Target, the UPF0102 protein A3F80_05170 from unclassified Candidatus Melainabacteria (possibly one domain of it): MGELIQSTRKKGSQSEKIAFDYLTKNNFSILNQNWRSGKYGEIDIIATDNSSGKLVFIEVKSRSTSTDDAKELVTKNKQRQLYKLAKSYLYLNGKENCSCRFDVIAIRINKEGNKLEHIRNAFYK

Starting design, an 87-residue minibinder: HKEIVPAIKGILEVAKKRLKVAIEHNKLKKNGASKESIRQALKEDVDLQQILYKAYDEYKDDPELKKIVNYDAFDELNKEVYDIVNQ

Co-folded model of the target and the binder:
């Protein structure tokens, strides 16, 4: 594994671990991590929000100190991909009629430490 | 090394099971099986896919195993499964 590729993977994995810990402490039940359906796309976290009973498909984004906004973190193409993956998950698990939503967890790494923002219902199709 | 051989054997066993499931899925389609039976066959394959992706995540930094557990190998297996299901 090249040093650059390994470094990039470590940052993404750290963000996913932070998101996982946050969700478990905030009344979510994790159902899957890095769920894939025979394609190279994936859903980072699938969970039940125990407060509402809703199924939640969660994209975890790691941000540097840049000024990127949330729309640039999850492109329209990624949103369409996540929607297709979510429909596949719902079909395979017999949950086509269940309430669901798409959240984004953005984790910012800066000099003062990590900051987590949980954006509920970040997008919908 | 012994750790590498059991890992490869396990991956190959899951891949073989995917091909068996694909054969049964094709039979269900040709026989006009219920939508539920077809959904269950598809779910079984997708569950097996998760096992292979988990092995990828565990072993992706291993210099020997990454030649076997990678996106190109998964794509080739996925194409073979697709071809069997749709024969």
């Amino acid at each position: 594994m090249g040093e650059l590729i390994q470094s990039t993977r470590k940052k993404g994995s750290q963000s996913e671990k932070i998101a996982f810990d946050y969700l478990t402490k905030n009344n979510f039940s994790i159902l899957n991590q890095n769920w894939r359906s025979g394609k190279y796309g994936e859903i980072d976290i699938i969970a039940t929000d125990n407060s509402s009973g809703k199924l939640v498909f969660i994209e975890v984004k790691s941000r540097s100190t840049s000024t990127d906004d949330a729309k640039e973190l999850v492109t329209k193409n990624k949103q369409r991909q996540l929607y297709k993956l979510a429909k596949s998950y719902l079909y395979l698990n017999g949950k086509e009629n269940c309430s669901c939503r798409f959240d984004v967890i953005a984790i910012r790494i800066n000099k003062e430490g990590n900051k987590l923002e949980h954006i509920r219902n970040a997008f919908y199709k | 090394h012994k750790e590498i051989v059991p890992a490869i054997k396990g991956i190959l066993e899951v891949a073989k099971k995917r091909l068996k499931v694909a054969i049964e899925h094709n039979k269900l389609k040709k026989n006009g099986a219920s939508k539920e039976s077809i959904r269950q066959a598809l779910k079984e394959d997708v569950d097996l896919q998760q096992i292979l992706y988990k092995a990828y995540d565990e072993y992706k930094d291993d210099p020997e195993l990454k030649k076997i557990v990678n996106y190109d190998a998964f794509d080739e297996l996925n194409k073979e499964v697709y071809d069997i299901v749709n024969q």

The site on the target included the strand and loop residues from Q33 to Y40, a mostly helical stretch from K84 to G94, and R9. The starting binder lay across it with helix 2, reaching from target Y91 and L92 past W35 to R36. All structures and binding effects described here came from computation, not experiment.

## Trial 1: V46->M

Binder V46, in helix 2, rested against target W35 and L92. Replacing it with methionine was predicted to boost binding. M46 kept those partners and reached target S37 as the pose shifted, so a longer, flexible hydrophobic side chain probably filled this space better. The variant became the current lead.

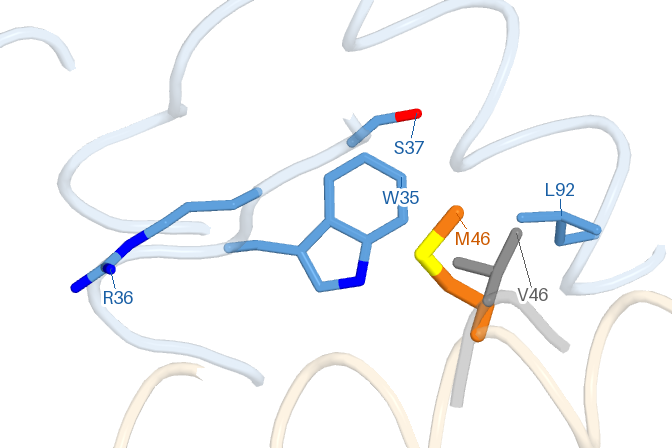
V46->M beside target W35, R36, S37 and L92, with the old side chain gray, the new one orange and target residues blue. Dashes in these pictures mark polar contacts in a single prediction; the text counts only contacts that most of the models share.

## Trial 2: N26->E

N26, in binder helix 1, had no lasting contact with the target. Glutamate there was expected to enhance affinity, and it was carried forward. E26 made no steady contact either, but the pose moved, and in helix 4 binder D75 met target K39 while N78 met target S37. Any benefit appeared indirect, perhaps from added negative charge near a basic site.

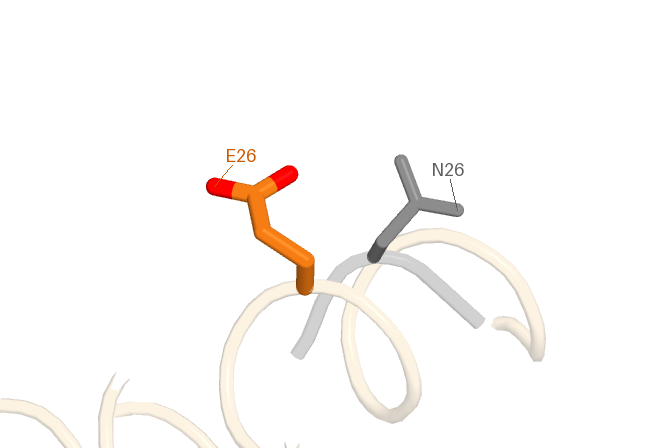
N26->E, with no target residue close enough to draw.

## Trial 3: M46->F

In the current lead, binder M46 touched target W35 and L92. Phenylalanine left predicted binding essentially unchanged, so methionine stayed. F46 covered the same residues plus S37, while binder D75 and K79 lost hold of target K39 and Y40. The position seemed to accept either large hydrophobic side chain.

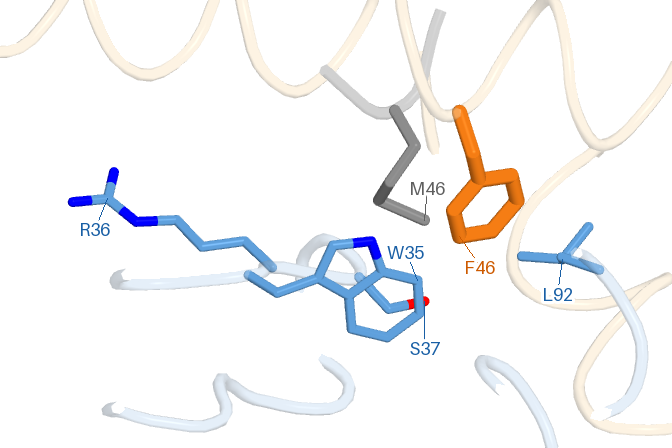
M46->F beside target W35, R36, S37 and L92.

## Trial 4: V14->R

Binder V14, in helix 1, made no steady target contact. Arginine in its place was computed to be unfavorable and was dropped. R14 found no stable partner either, so the contacts did not explain the result.

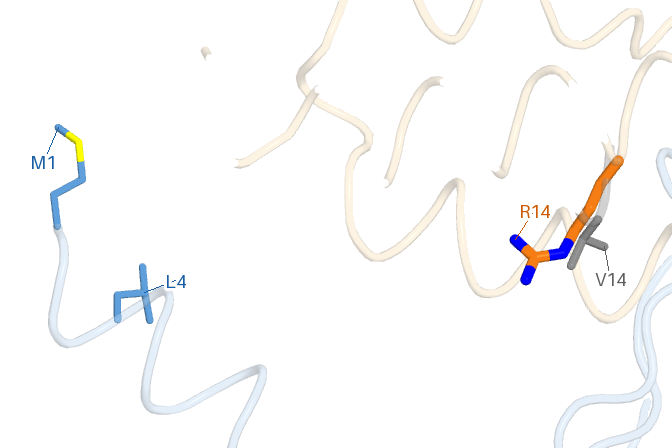
V14->R with target M1 and L4.

## Trial 5: N78->K

N78, in binder helix 4, lay against target S37 and Y40. Lysine brought a large predicted loss. K78 engaged neither residue, and binder D75 let go of target K39. A long, positive side chain may have fitted poorly in a close approach flanked by target R36 and K39.

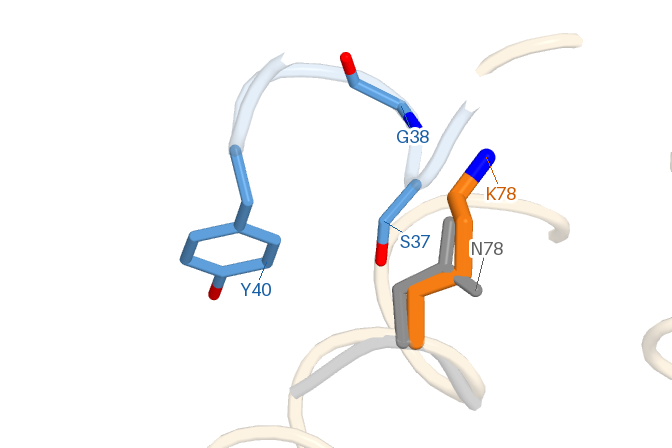
N78->K near target S37, G38 and Y40.

## Trial 6: D75->E

Binder D75, in helix 4, touched target K39 and hydrogen-bonded to its backbone. Lengthening it to glutamate made little difference to expected affinity, and aspartate was retained. E75 still touched K39 but lacked the hydrogen bond, suggesting that this bond was dispensable while an acidic residue stayed beside the lysine.

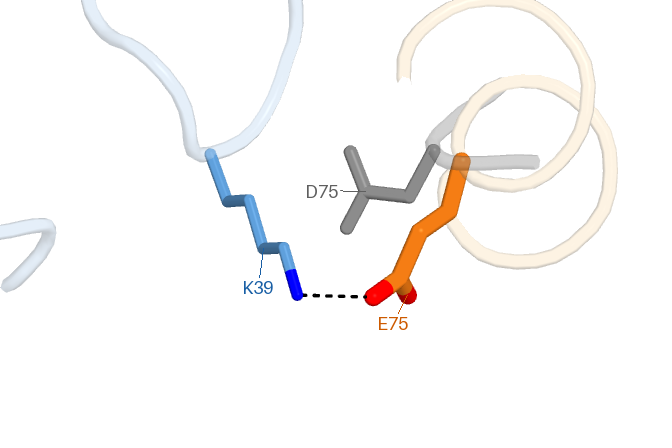
D75->E beside target K39, with the old binder overlaid on the new pose.

## Trial 7: N86->L

N86, in the binder's terminal loop, leaned on target K84. Leucine was computed to be roughly neutral and was not kept. L86 touched the same lysine, so this contact apparently did not depend on a polar side chain.

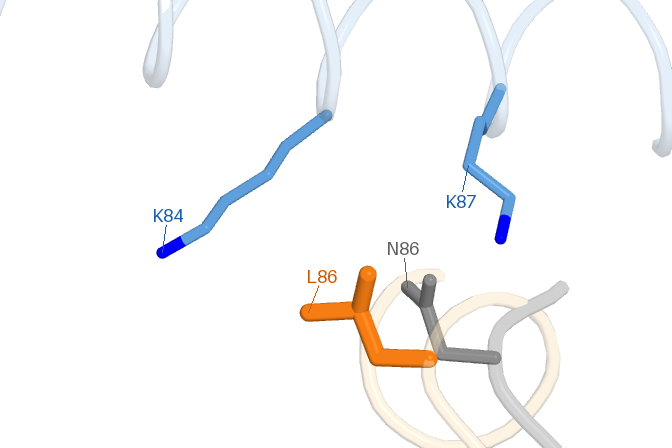
N86->L near target K84 and K87.

## Trial 8: D45->E and N78->G

Binder D45, in helix 2, had no steady target partner, whereas N78 contacted target S37 and Y40. Together the substitutions were predicted to strengthen binding, and the pair entered the current lead.

E45 remained out of contact, and G78 only grazed S37 and Y40. Binder M46 regained target S37, K54 met target N34, and Y53 traded its hydrogen bond with the target G38 backbone for one with R36. Removing a side chain at 78 may have let the binder settle closer, consistent with the predicted cost of lysine there, but neither substitution was tested alone.

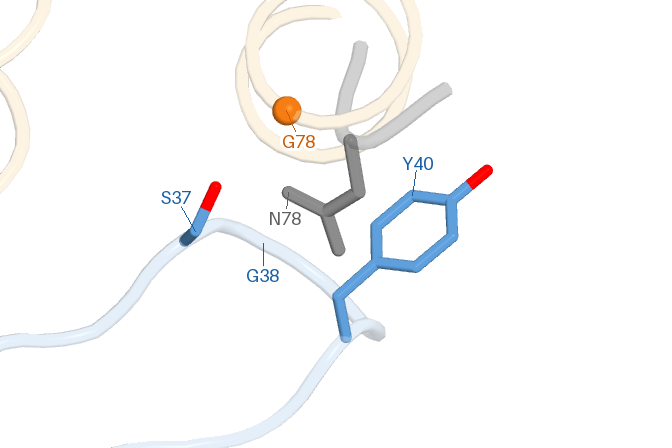
N78->G near target S37, G38 and Y40.

## Trial 9: F74->Q and V85->W

Both positions lay in binder helix 4. F74 covered target R36, S37 and G38, while V85 sat against target K87 and Y91 and hydrogen-bonded to K87 through its own backbone. The pair was predicted to diminish binding sharply. Neither new residue held a contact, and the pose shifted. Losing the ring at 74 or adding bulk at 85 could each have been responsible.

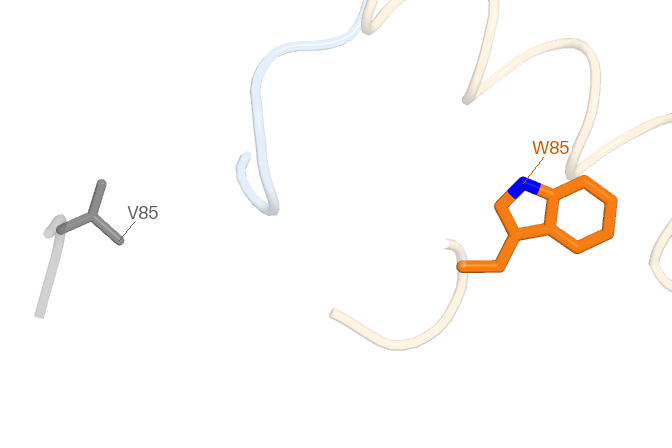
V85->W, with the old binder overlaid on the new pose and no target residue close enough to draw.

## Trial 10: K54->T and V85->F

Binder K54, in helix 2, hydrogen-bonded to the target Q33 backbone and touched N34; V85 contacted target K87 and Y91. This combination was expected to reduce affinity greatly. T54 merely brushed target R9, and F85 had no steady partner. Threonine was probably too short to replace lysine, and an aromatic at 85 again sat out of contact, though the effects could not be separated.

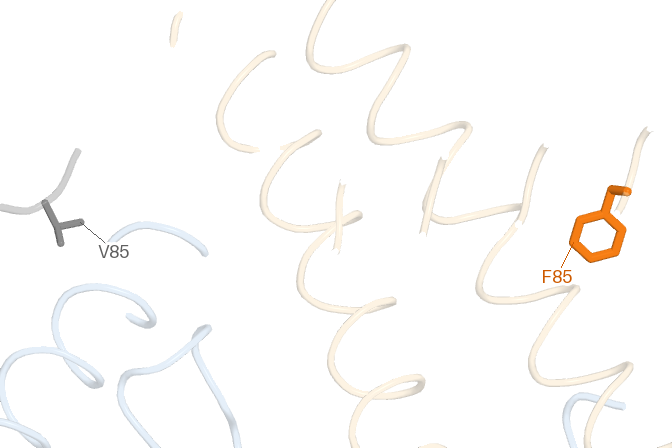
V85->F, with the old binder overlaid on the new pose and no target residue near enough to show.

## Trial 11: F74->T

Binder F74, whose ring lay over target R36, S37 and G38, was now substituted alone. The result was a large predicted loss. T74 did not hold onto the target, the pose shifted, and binder R39, L42 and K43 lost contacts around target Y91 to N93. The broad, flat ring probably helped seat the whole binder.

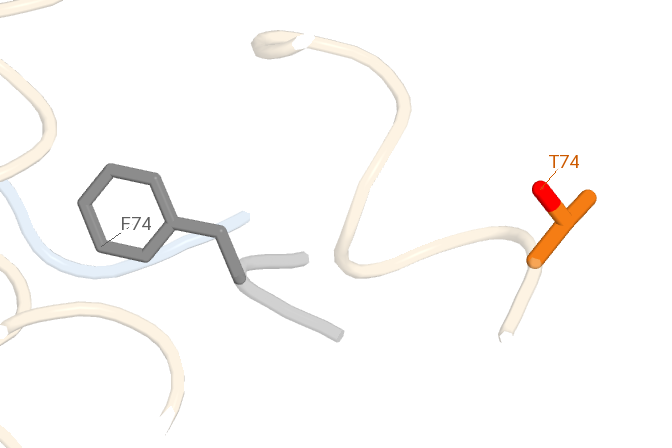
F74->T, with the old binder overlaid on the new pose and no target residue within drawing range.

## Trial 12: D75->W

Binder D75 still contacted target K39 and its backbone. Tryptophan there was predicted to weaken binding. W75 touched target G38 and K39 without the hydrogen bond, and binder Q50 and Y53 lost contacts with target R36. Since glutamate had also lacked that bond at little predicted cost, added bulk or lost charge was the likelier cause.

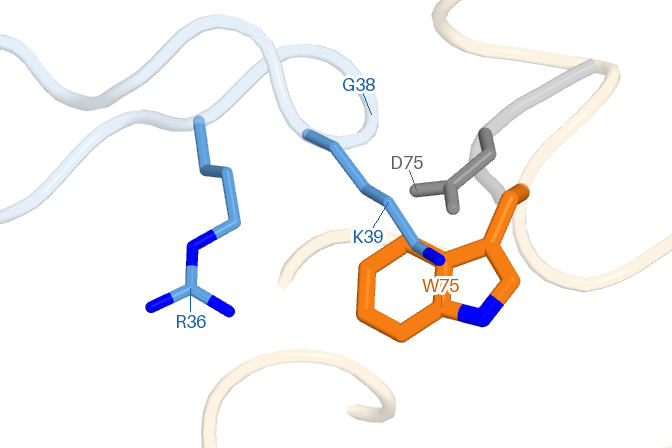
D75->W beside target R36, G38 and K39.

## Trial 13: F74->E and K79->E

In binder helix 4, F74 spanned target R36 to G38 and K79 touched target Y40. Introducing glutamate at both was computed to be strongly unfavorable. Neither glutamate engaged the target, and in the shifted pose binder M46 left target W35. Given trial 11, losing the ring could have sufficed, leaving the role of E79 unclear.

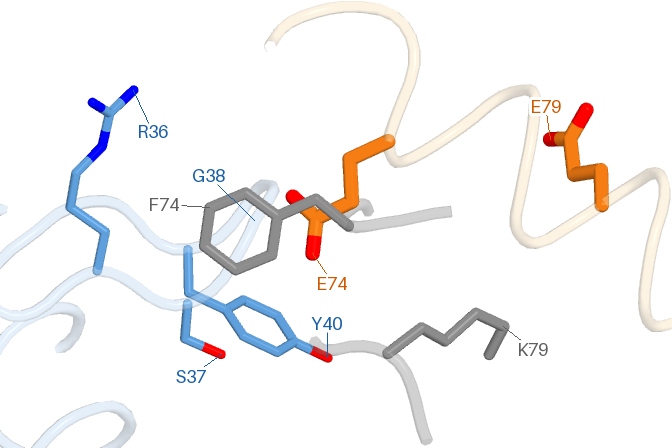
F74->E and K79->E near target R36, S37, G38 and Y40.

## Trial 14: R39->S and K79->I

Binder R39, in helix 2, lay along target Y91, L92 and G94 and hydrogen-bonded to the L92 backbone; K79 touched target Y40. Predicted binding weakened greatly with this pair. The binder adopted a different pose, with S39 at target E96 and N97, and I79 at target R80 and K84. Serine presumably could not match arginine's reach, although I79 may also have contributed.

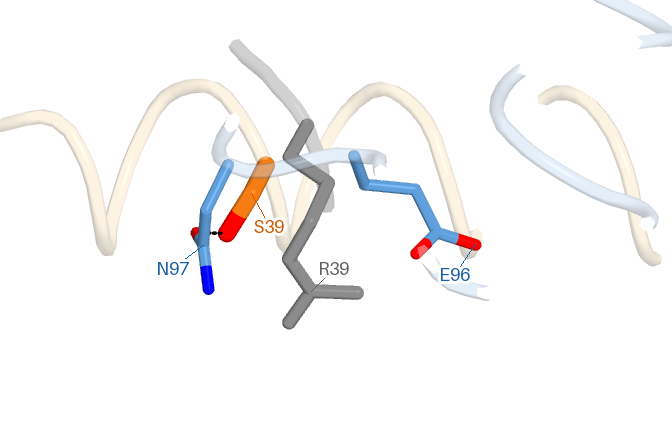
R39->S near target E96 and N97, with the old binder overlaid on the new pose.

## Trial 15: L42->R

L42, in binder helix 2, rested on target Y91. Arginine was expected to reduce affinity substantially. R42 contacted target L92 instead, the pose shifted, and binder K54 lost target Q33 and N34. A long, charged side chain probably suited this hydrophobic patch less well than leucine.

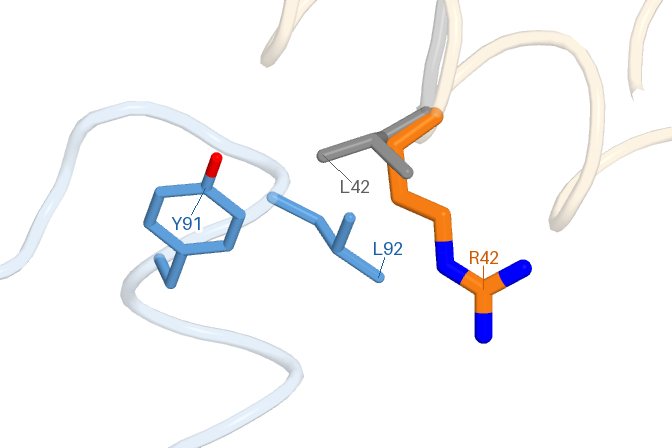
L42->R beside target Y91 and L92.

## Trial 16: L42->M and D57->Y

Along binder helix 2, L42 touched target Y91 and D57 formed a salt bridge with target R9. The double substitution gave a large predicted loss. M42 reached target Y91 and L92, while Y57 lay against target R36. The pose shifted, and binder Y53 lost its hydrogen bond to R36. The missing salt bridge or leucine's particular shape may have mattered, but neither substitution was isolated.

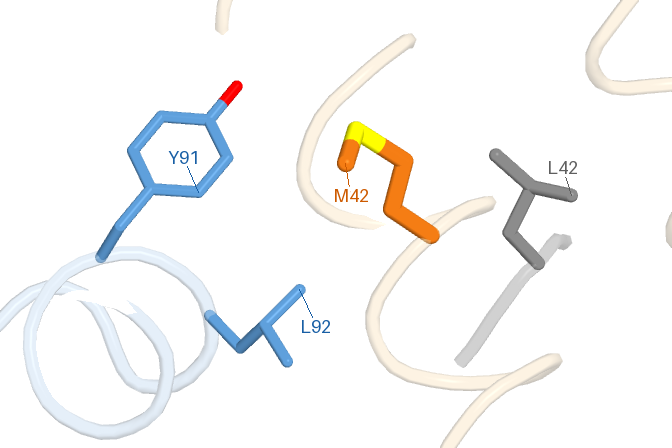
L42->M beside target Y91 and L92, with the old binder overlaid on the new pose.

## Final design

The best design was the one from trial 8, carrying N26->E, D45->E, V46->M and N78->G. It was predicted to bind far more strongly than the starting design, with a confidently modelled interface.

Final sequence: HKEIVPAIKGILEVAKKRLKVAIEHEKLKKNGASKESIRQALKEEMDLQQILYKAYDEYKDDPELKKIVNYDAFDELGKEVYDIVNQ

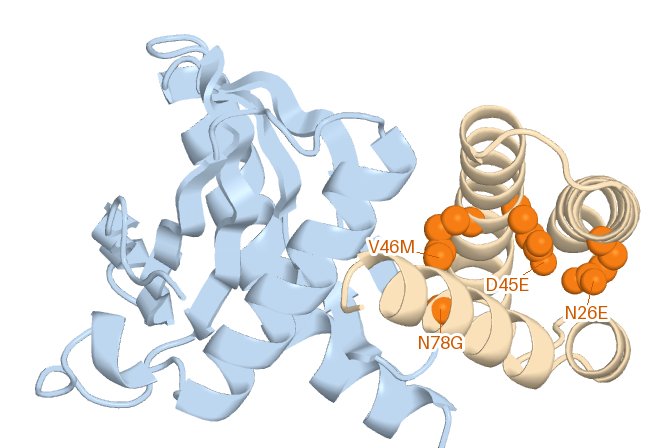
The whole final complex, with the target pale blue, the binder pale orange and side chains differing from the start as orange spheres.

## What the predictions favored

The predictions favored gripping this target with helices 2 and 4. The clearest preferences were a large hydrophobic residue at binder 46 against target W35 and L92, phenylalanine at 74 over target R36 to G38, leucine at 42 on target Y91, and an acidic residue at 75 beside target K39. Glutamate at 26 was favored without direct contact, as was glycine at 78 together with glutamate at 45.

Binder Q50 and Y53, untested here, hydrogen-bonded to target R36. Paired substitutions gave less certain support for keeping binder R39 at the target L92 backbone, K54 at target Q33, D57 at target R9, and a compact V85 against target K87 and Y91.

The predictions argued against polar replacements for binder F74, positive charges at 14, 42 or 78, tryptophan at 75 and, more tentatively, bulky aromatics at 85.